The target is a bacterial protein, the putative PIN family toxin component of a toxin-antitoxin system, with this sequence: MYICYHLLMKIVIDTSVWISALITKDSKARELLRLVFQGKLYPQISEALFREYEDVMKRKKIQNLTPLNQLEQNELFEAYLFTCEWNEIYYMWRPNLKDENDNFVVELAVASGAEALITYNVKDFKNAELIFKHKIITPEDFIKEML

The starting antibody Fv, its heavy (H:) and light (L:) chains each numbered sequentially, is: VH: EVKLEESGGGLVQPGGSMKLSCAASGFDIFRALYDWVRQSPEKGLEWVAEIGDLEVPGAIHYAESVKGRFTVSRDDSKSSVYLQMNSLRAEDTGIYYCSGVRGLYWGQGTLVTVSA VL: QVVLTQSPGIMSASPGEKVTITCSASSSVRIIYWFQQKPGTSPKLWIYSTSRLASGVPARFRGSGSGTSYSLTISRMEAEDAATYYCQQRSSYPLTFGGGTKLEIK

In silico complex, binder last:
């Protein structure tokens, strides 16, 4: 075995945090992205999360709220996707699983080995603590507690 | 649009010193990780040094072949990154690139020739 | 240090041929990045996270692999694909590149 190991903390940034970074210039969500671009955090992504980011970014409400023009949004998104580790999540369709549509983010956090799922909607993920053993946490609390 | 431009290359004698600059312009949220990468016909692309946010521990790394001789630094007020090269050797000859965001952005390169 | 060995060092392909370039790592890495470089220009990010095409890269390109064995494949060679391709690992310092593969058009 060799090595390696330059350890970066694996995280999942959910769509609420991504959108906050698009809208609010001096937010803790933007500070997280600076840490990502600095190479201190290793964001995890899947096809499902990527598509959700794309879908939400296109919404008129979000476009009206962001101060970024379309070129800046595209540059930020492409740069962020470049920093991510892409995970192939094998989503077996199980009849009668009544998981909420947002559980793909928790599945990504488990499958990737993320140390934190970072979200502004912590309450929406309360039941996820049964399968994800690490932190489900806001950007503000993540920066305070885990860095 | 993010742009990187290197400068400061030229001819230098073995044992000499030279300082390269990389000026960055464009979207400032990418104030991030910068790498110096050099290229020669004999070795192809070779990573040299990396500098990130100096307020974060472990922001600076060097290739073994340059450690102790090269110093990377940054001046955010000028949006610039620097590579101070001392005790230069013939094998340091090459085109030196500044690269940002882990290789998403590259400058045009500046030639450094170390020759008697 | 992780040594990346690319094979072949140089090759030619006719238009329409399938091309495969390999990158072998001396120890396991999590992902591989690929860069394209044409003479007189800077490297360009081509494939990241082993299999994701950078913006503007034609769909005929594919990246694959895991562990110590990675490849870049062109399903149908085109003249504009003639370039040198470098793989890179960023799993451990020092960051390392492969020696490059020069791909020529016949």
């Amino acid at each position: 075995m060799y090595i390696c190991y330059h350890l970066l903390m694996k995280i999942v940034i959910d769509t609420s945090v991504w959108i906050s970074a698009l809208i609010t210039k001096d937010s803790k969500a933007r500070e997280l992205l600076r840490l990502v671009f600095q190479g201190k955090l290793y964001p995890q992504i899947s096809e499902a999360l990527f598509r959700e980011y794309e879908d939400v970014m296109k919404r008129k409400k979000i476009q009206n709220l962001t101060p970024l023009n379309q070129l800046e949004q595209n540059e930020l998104f492409e740069a962020y996707l470049f920093t991510c580790e892409w995970n192939e999540i094998y989503y077996m369709w199980r009849p009668n699983l009544k998981d909420e549509n947002d559980n793909f983010v928790v599945e990504l956090a488990v499958a990737s080995g993320a140390e934190a799922l970072i979200t502004y909607n912590v309450k929406d993920f309360k039941n996820a603590e049964l399968i994800f053993k690490h932190k489900i946490i806001t950007p503000e609390d993540f920066i305070k507690e885990m860095l | 649009e993010v742009k990187l431009e290197e400068s400061g290359g030229g001819l230098v004698q073995p044992g000499g010193s030279m300082k390269l600059s990389c000026a960055a312009s464009g979207f400032d949220i990418f104030r991030a990780l910068y790498d110096w990468v050099r290229q020669s016909p004999e070795k192809g692309l070779e990573w040299v040094a990396e500098i990130g946010d100096l307020e974060v521990p472990g922001a600076i790394h060097y290739a073994e072949s340059v450690k102790g001789r090269f110093t990377v630094s940054r001046d955010d007020s000028k949006s610039s990154v620097y590579l101070q090269m001392n005790s230069l050797r013939a094998e340091d000859t090459g085109i030196y690139y500044c690269s940002g965001v882990r290789g998403l952005y590259w400058g045009q390169g500046t030639l450094v020739t170390v020759s008697a | 240090q992780v040594v990346l060995t690319q094979s072949p060092g140089i090759m030619s392909a006719s238009p329409g041929e399938k091309v495969t370039i390999t990158c072998s790592a001396s120890s396991s890495v999590r992902i591989i990045y690929w860069f394209q470089q044409k003479p007189g220009t800077s490297p360009k990010l081509w494939i990241y996270s082993t299999s994701r095409l950078a913006s503007g890269v034609p769909a005929r390109f594919r990246g694959s692999g895991s562990g110590t064995s990675y490849s870049l494949t062109i399903s149908r060679m085109e003249a504009e694909d003639a370039a040198t391709y470098y793989c890179q690992q960023r799993s451990s310092y020092p960051l390392t590149f492969g020696g490059g593969t020069k791909l020529e058009i016949k």

All structures and binding outcomes here are computational predictions, and none has been measured.

The first step, H:L33I/H:L104D, gives a large predicted loss. In the starting design H:L33, in CDR-H1, makes a main-chain hydrogen bond with target F37 and rests against Q38 (residues without a prefix are always the target's). H:L104, in CDR-H3, lies against A79 and F82. The variant cannot be placed reliably, so there are no new contacts to read. A carboxylate is a poor partner for that nonpolar helix face, and the branching of isoleucine could also disturb CDR-H1, but the two effects cannot be separated. The starting design remains the running best.

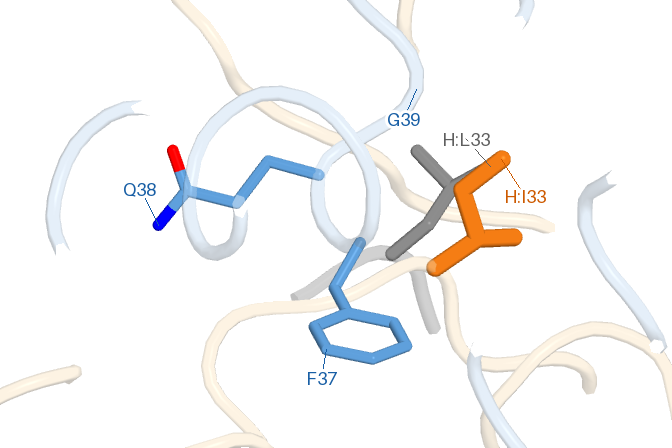
H:L33I near F37, Q38 and G39, with the old side chain in gray, the new one in orange and target residues in blue. The close-ups each come from a single predicted structure, whose polar contacts are dashed; the text goes by what most predictions agree on, which may be fewer bonds.

Next comes L:Y48D, which is predicted to impair binding severely. This framework tyrosine lies against L81 and F82, and with aspartate there the complex has no dependable model. The edit stands alone, so the position itself clearly matters to the prediction. Presumably a short, charged side chain cannot replace the ring's cover over these hydrophobic residues and is costly to bury beside them.

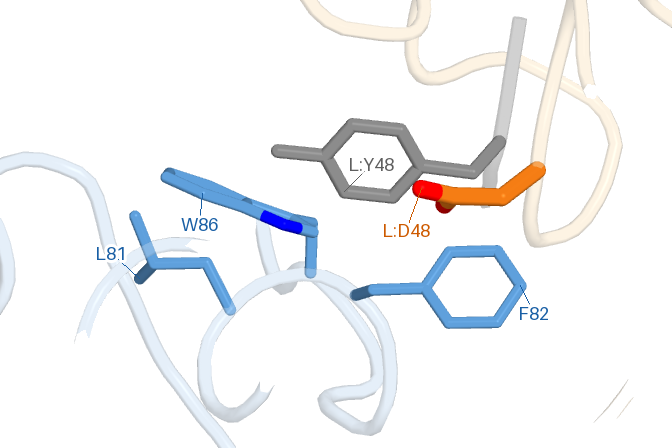
L:Y48D with target L81, F82 and W86.

With H:D53F/L:S55A, the design is expected to be a much weaker binder. H:D53, in CDR-H2, sits against Q38 and hydrogen bonds to it through its backbone, whereas L:S55, in CDR-L2, only grazes E78. Again no trustworthy arrangement emerges. I suspect the bulky phenyl ring at a close polar contact more than the lost serine hydroxyl, though this step does not distinguish them.

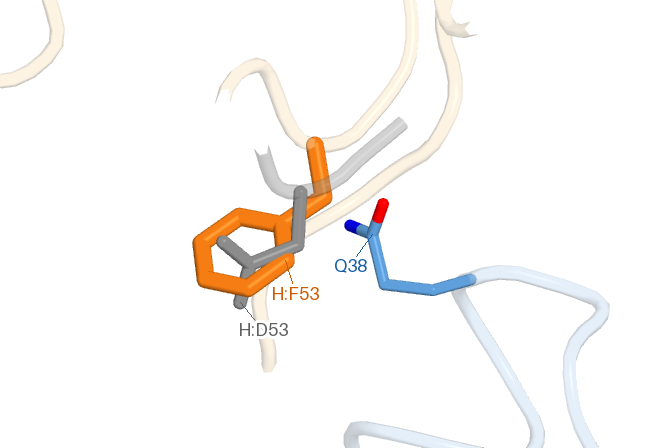
H:D53F beside target Q38.

The pair H:A32I/L:S91Y brings a predicted gain and becomes the running best. In CDR-H1, H:I32 contacts F37 as the alanine did, with more nonpolar surface to offer. In CDR-L3, L:Y91 keeps the serine's main-chain hydrogen bond with H6 of the target, a bond that needs no particular side chain. The backbone of neighboring H:R31 also picks up a hydrogen bond to Q38. A better seated CDR-H1 is a plausible explanation, but neither edit can be credited alone.

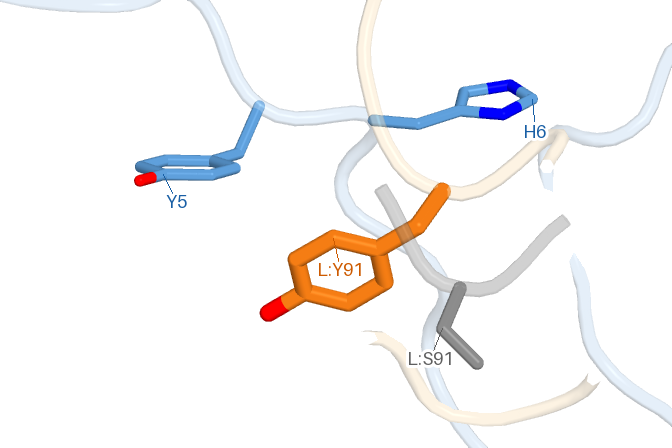
L:S91Y with Y5 and H6 of the target.

On that background, H:D53N is predicted to destabilize the complex. Asparagine still lies against Q38, but hydrogen bonds to it through the side chain where aspartate used the backbone. H:L33 recovers its main-chain bond with F37, while H:R102 exchanges a bond to the V36 backbone for one to the T83 backbone and loses its packing with T83. Since the two side chains are nearly the same shape, the charge or the hydrogen-bonding geometry of aspartate probably matters. The aspartate stays.

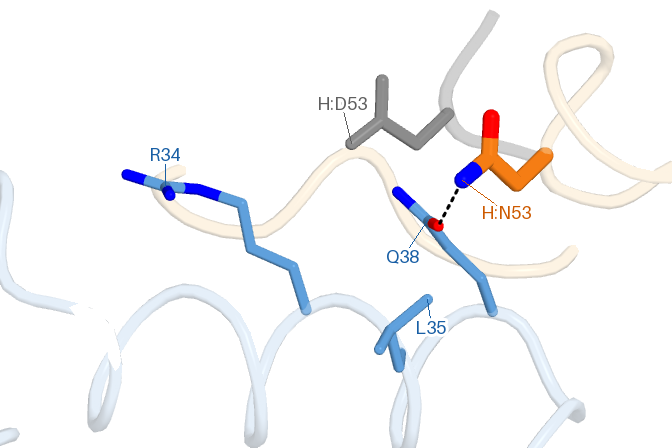
H:D53N among target R34, L35 and Q38.

A large predicted loss follows H:F30G/H:R31D. In the running best, H:F30 of CDR-H1 nestles among A21, R30, L33, R34, F37 and L76, a mostly hydrophobic site to which the arginines can contribute their aliphatic stems. H:R31 lies against R34, despite their like charges, and its backbone bonds to Q38. Afterwards both positions merely brush Q38, and H:F27 and H:I32 lose L76 and F37, respectively. New light-chain contacts with L81 and W86 do not make up for this. Removing the ring looks like the main cost, although the edits are confounded here.

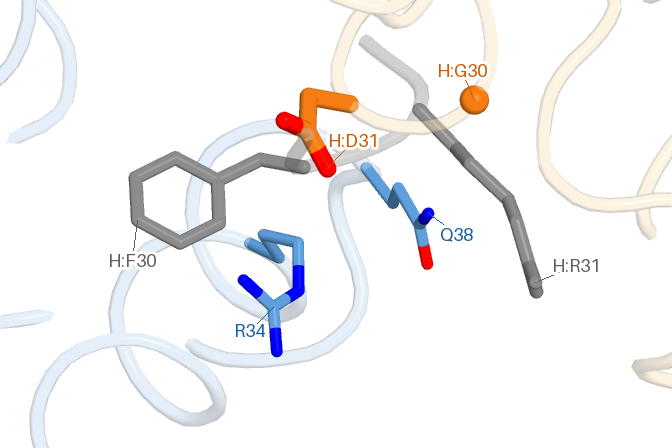
H:F30G/H:R31D near target R34 and Q38, with the old binder laid onto the new pose.

H:I29L, in the same loop, is predicted to impair binding. Both isomers contact L76, but only with isoleucine does the backbone here hydrogen bond to R34. Side-chain branching may help set the local loop conformation, in which case equal size and hydrophobicity are not enough. The edit is dropped.

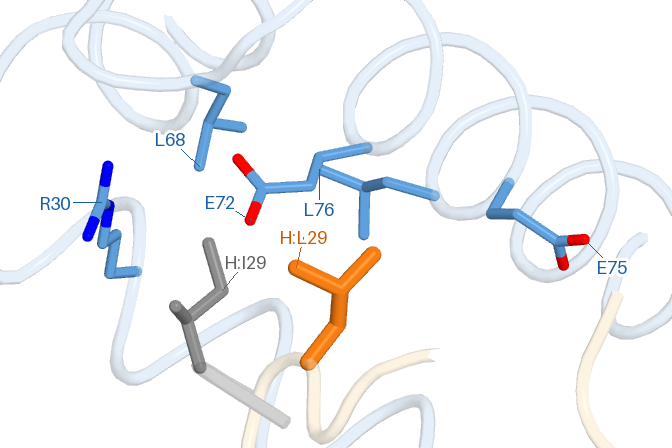
H:I29L with target R30, L68, E72, E75 and L76.

Changing CDR-H2 by H:G52L is predicted to destabilize the complex greatly. The glycine makes only glancing contact with Q38, yet the leucine variant has no reliable docked position. There may be no room for a large side chain next to H:D53, or the loop may need backbone angles that glycine adopts most easily. Either way, a sparse contact need not mean space to fill.

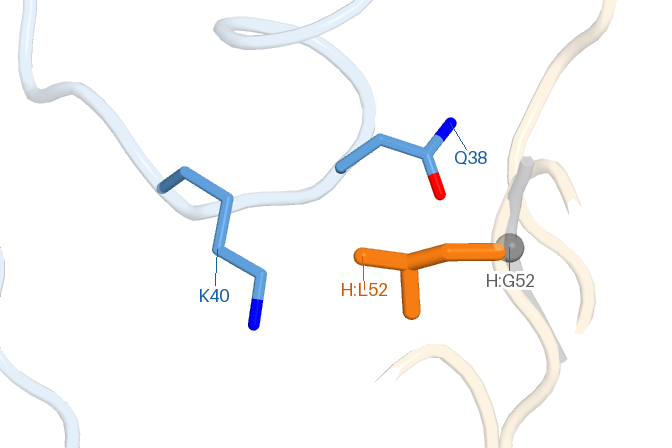
H:G52L near target Q38 and K40, with the variant laid onto the earlier design's pose.

H:F27Y/H:V56S leaves predicted binding about where it was. In CDR-H1, H:F27 lies against E72 and L76; tyrosine keeps E72 and adds a hydrogen bond to it, but gives up L76. In CDR-H2, H:V56 rests on L35 and K40, which serine hardly reaches. H:F30 also gains contact with W18. The new polar bond may offset the lost packing, or both edits may matter little. The running best is unchanged.

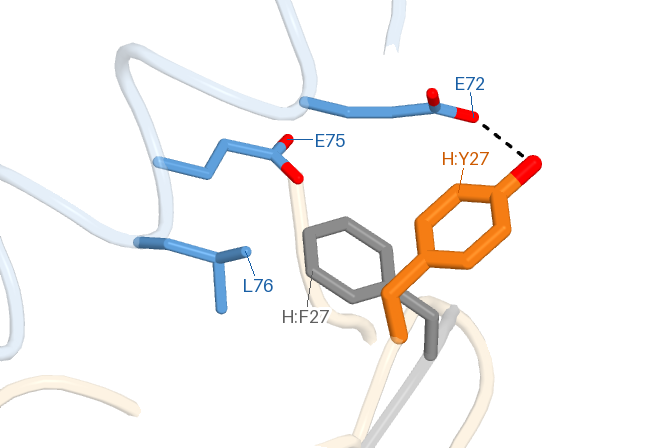
H:F27Y with target E72, E75 and L76.

The step H:L33M/H:Y105P is expected to make a far weaker binder. H:L33 contacts F37 and Q38, while H:Y105, at the end of CDR-H3, is only loosely near E75 and A79. The variant's placement is too uncertain to interpret. Proline removes a backbone NH and could distort the loop beside H:L104, and methionine may fit less snugly than leucine. Both substitutions at H:33 have had a partner edit, so neither proves that leucine is required.

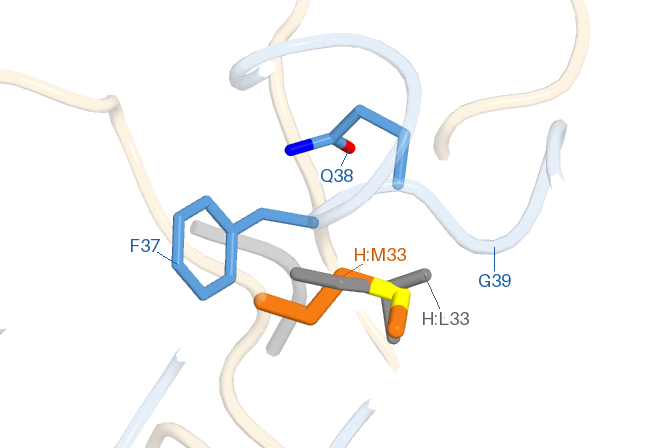
H:L33M with target F37, Q38 and G39.

H:D28L is predicted to improve binding and is carried forward. Neither aspartate nor leucine holds a consistent target contact at this CDR-H1 position in these models, so the changes are elsewhere. H:Y105 gains a hydrogen bond to E75, and L:R30 comes against K10 and E85. H:R31 is no longer close to the like charge of R34, while H:F27 loses L76 and H:I32 loses F37. Removing a negative charge from a loop that faces E72 and E75 may help, but the contacts do not establish the cause.

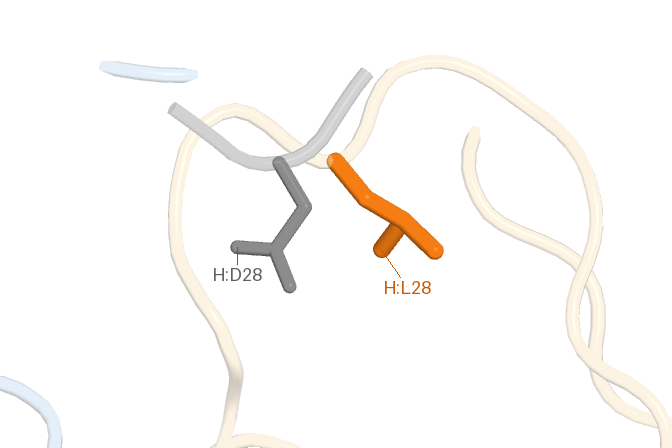
H:D28L, with no target residue close enough to be drawn.

Applied to this new running best, H:D53N gives a predicted loss. Here the aspartate forms a salt bridge with R34 as well as its backbone bond to Q38. Asparagine cannot make the ion pair and again bonds to Q38 through its side chain. H:L33 regains its main-chain bond with F37, but H:R102 loses the V36 backbone and L:R30 loses K10 and Y42. The same outcome on two backgrounds supports a real preference in the models for the carboxylate, which is kept.

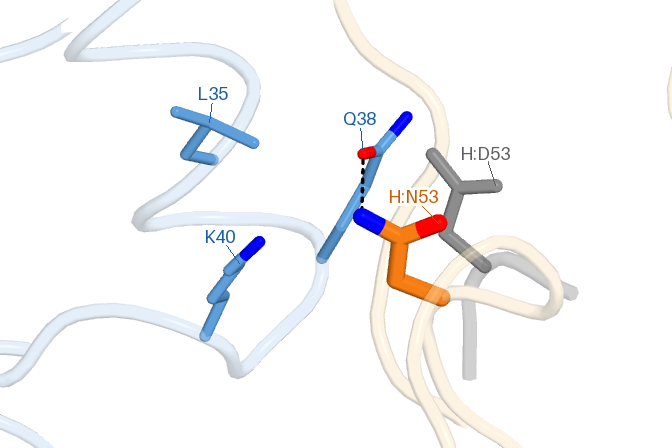
H:D53N near target L35, Q38 and K40, with the old binder laid onto the new pose.

For L:S49A, in CDR-L2, the result is a large predicted loss. The serine lies against W86 and hydrogen bonds to its backbone, whereas alanine makes only fleeting contact with C84 and W86. The L:R30 salt bridge to E85 and the L:I31 contact with E85 disappear too. The edit removes just a hydroxyl, which suggests that this bond helps hold the light chain against the target's strand.

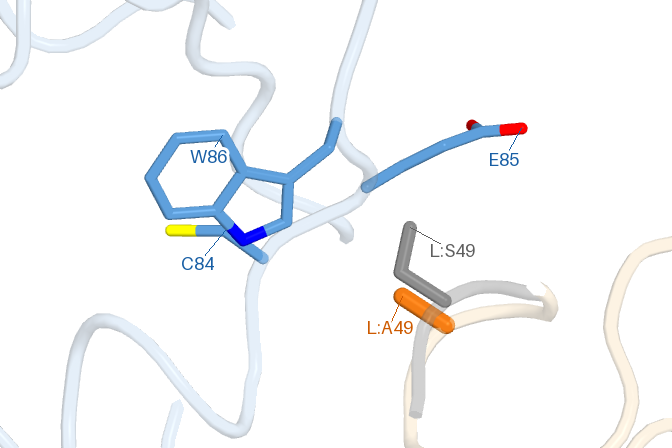
L:S49A with target C84, E85 and W86.

L:R90T, in CDR-L3, is predicted to stabilize the complex, and this variant takes over as the running best. Neither side chain engages the target persistently. Across the interface, H:V101 gains contact with F82 and H:Y105 with E75, while H:R102 loses its bond to the V36 backbone and L:R30 its packing and salt bridge with E85. A smaller, neutral residue may let the neighboring CDR-H3 settle differently, though that is only an inference. The E85 salt bridge is evidently dispensable on this background.

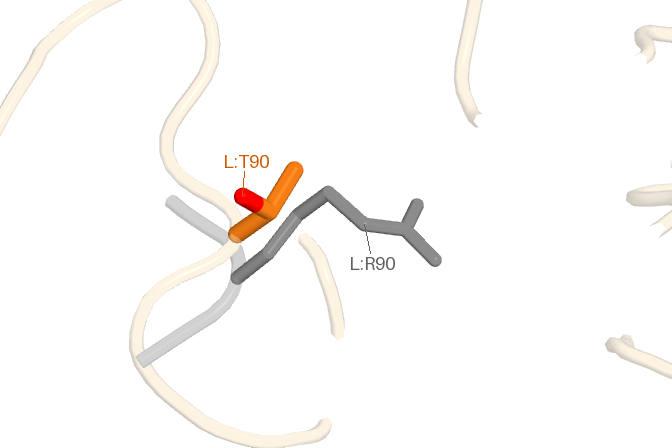
L:R90T, with no target residue near enough to show.

H:R31D, now on its own, makes no appreciable difference to predicted binding and is not adopted. Aspartate keeps the backbone hydrogen bond to Q38, while H:I29 gains contact with L68 and L:Y91 with C4. A charge reversal is tolerated, probably because this position works through its main chain. That points to H:F30G as the damaging half of the earlier pair, although the background has since changed.

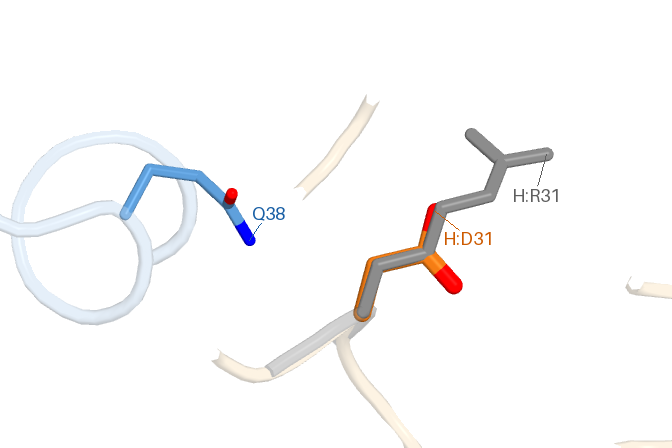
H:R31D beside target Q38.

With H:F30S the design is expected to be a weaker binder. The phenyl ring fits among R30, L33, R34, F37 and L76, and serine only skims R34. The loop adjusts, bringing H:L28 to E72 and H:I29 to F37, but H:F27 loses L68 and E72 and H:Y105 loses its bond to E75. This single edit supports the view that the site needs a large hydrophobic side chain, so phenylalanine remains.

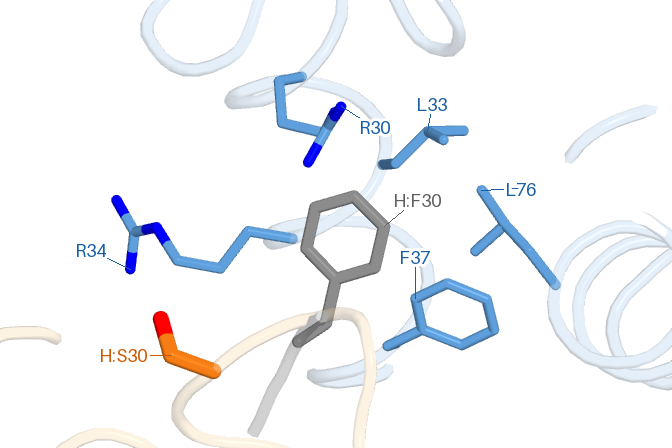
H:F30S with target R30, L33, R34, F37 and L76.

L:Y93F leaves the predicted outcome essentially unchanged. This CDR-L3 position has no lasting target contact with either ring, and the only new contact is between H:I29 and L68. The hydroxyl seems to contribute little, and the running best stands.

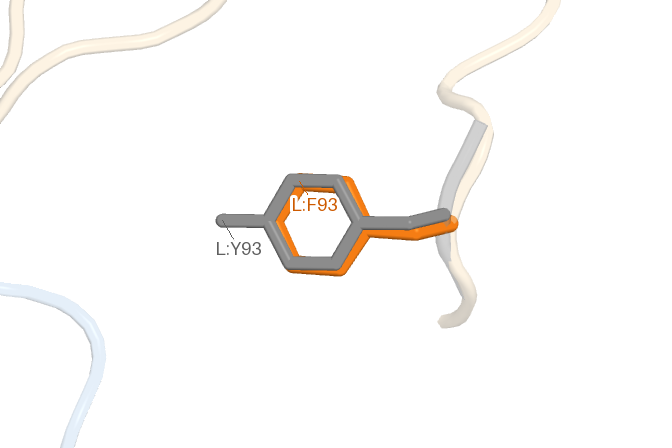
L:Y93F, with no target residue within drawing distance.

The best design overall carries H:D28L/H:A32I/L:R90T/L:S91Y. It has a confidently modelled interface and is predicted to bind far better than the start. Its sequence is: VH: EVKLEESGGGLVQPGGSMKLSCAASGFLIFRILYDWVRQSPEKGLEWVAEIGDLEVPGAIHYAESVKGRFTVSRDDSKSSVYLQMNSLRAEDTGIYYCSGVRGLYWGQGTLVTVSA VL: QVVLTQSPGIMSASPGEKVTITCSASSSVRIIYWFQQKPGTSPKLWIYSTSRLASGVPARFRGSGSGTSYSLTISRMEAEDAATYYCQQTYSYPLTFGGGTKLEIK

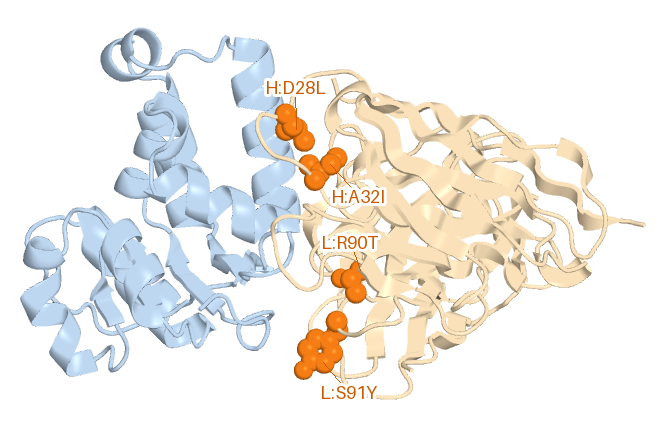
The final complex, with the target in pale blue, the binder in pale orange and the side chains that differ from the start as orange spheres.

For this target, the predictions favor hydrophobic cover on two helical patches. The one around L33, F37 and L76 takes a large nonpolar side chain at H:30, with isoleucine preferred to leucine at H:29. H:F27 lies alongside, as does H:L28, which reaches E75 and L76 in the final model. The other patch, around F82, is covered by H:V101, H:L104, L:Y33, L:L45 and L:Y48, and appears to want aliphatic and aromatic partners.

Around those patches the models favor specific polar contacts: aspartate at H:53 for R34 and Q38, and the L:S49 hydroxyl for the W86 backbone. The final model also pairs H:Y105 with E75 and L:R52 with E47. H:31 and L:93 tolerate the changes tried, while replacing the charged residues at H:28 and L:90 brings predicted gains, apparently indirectly. The predictions argue against putting a charge at L:48, shrinking H:F30, neutralizing H:D53, adding bulk at H:G52 or removing the hydroxyl of L:S49.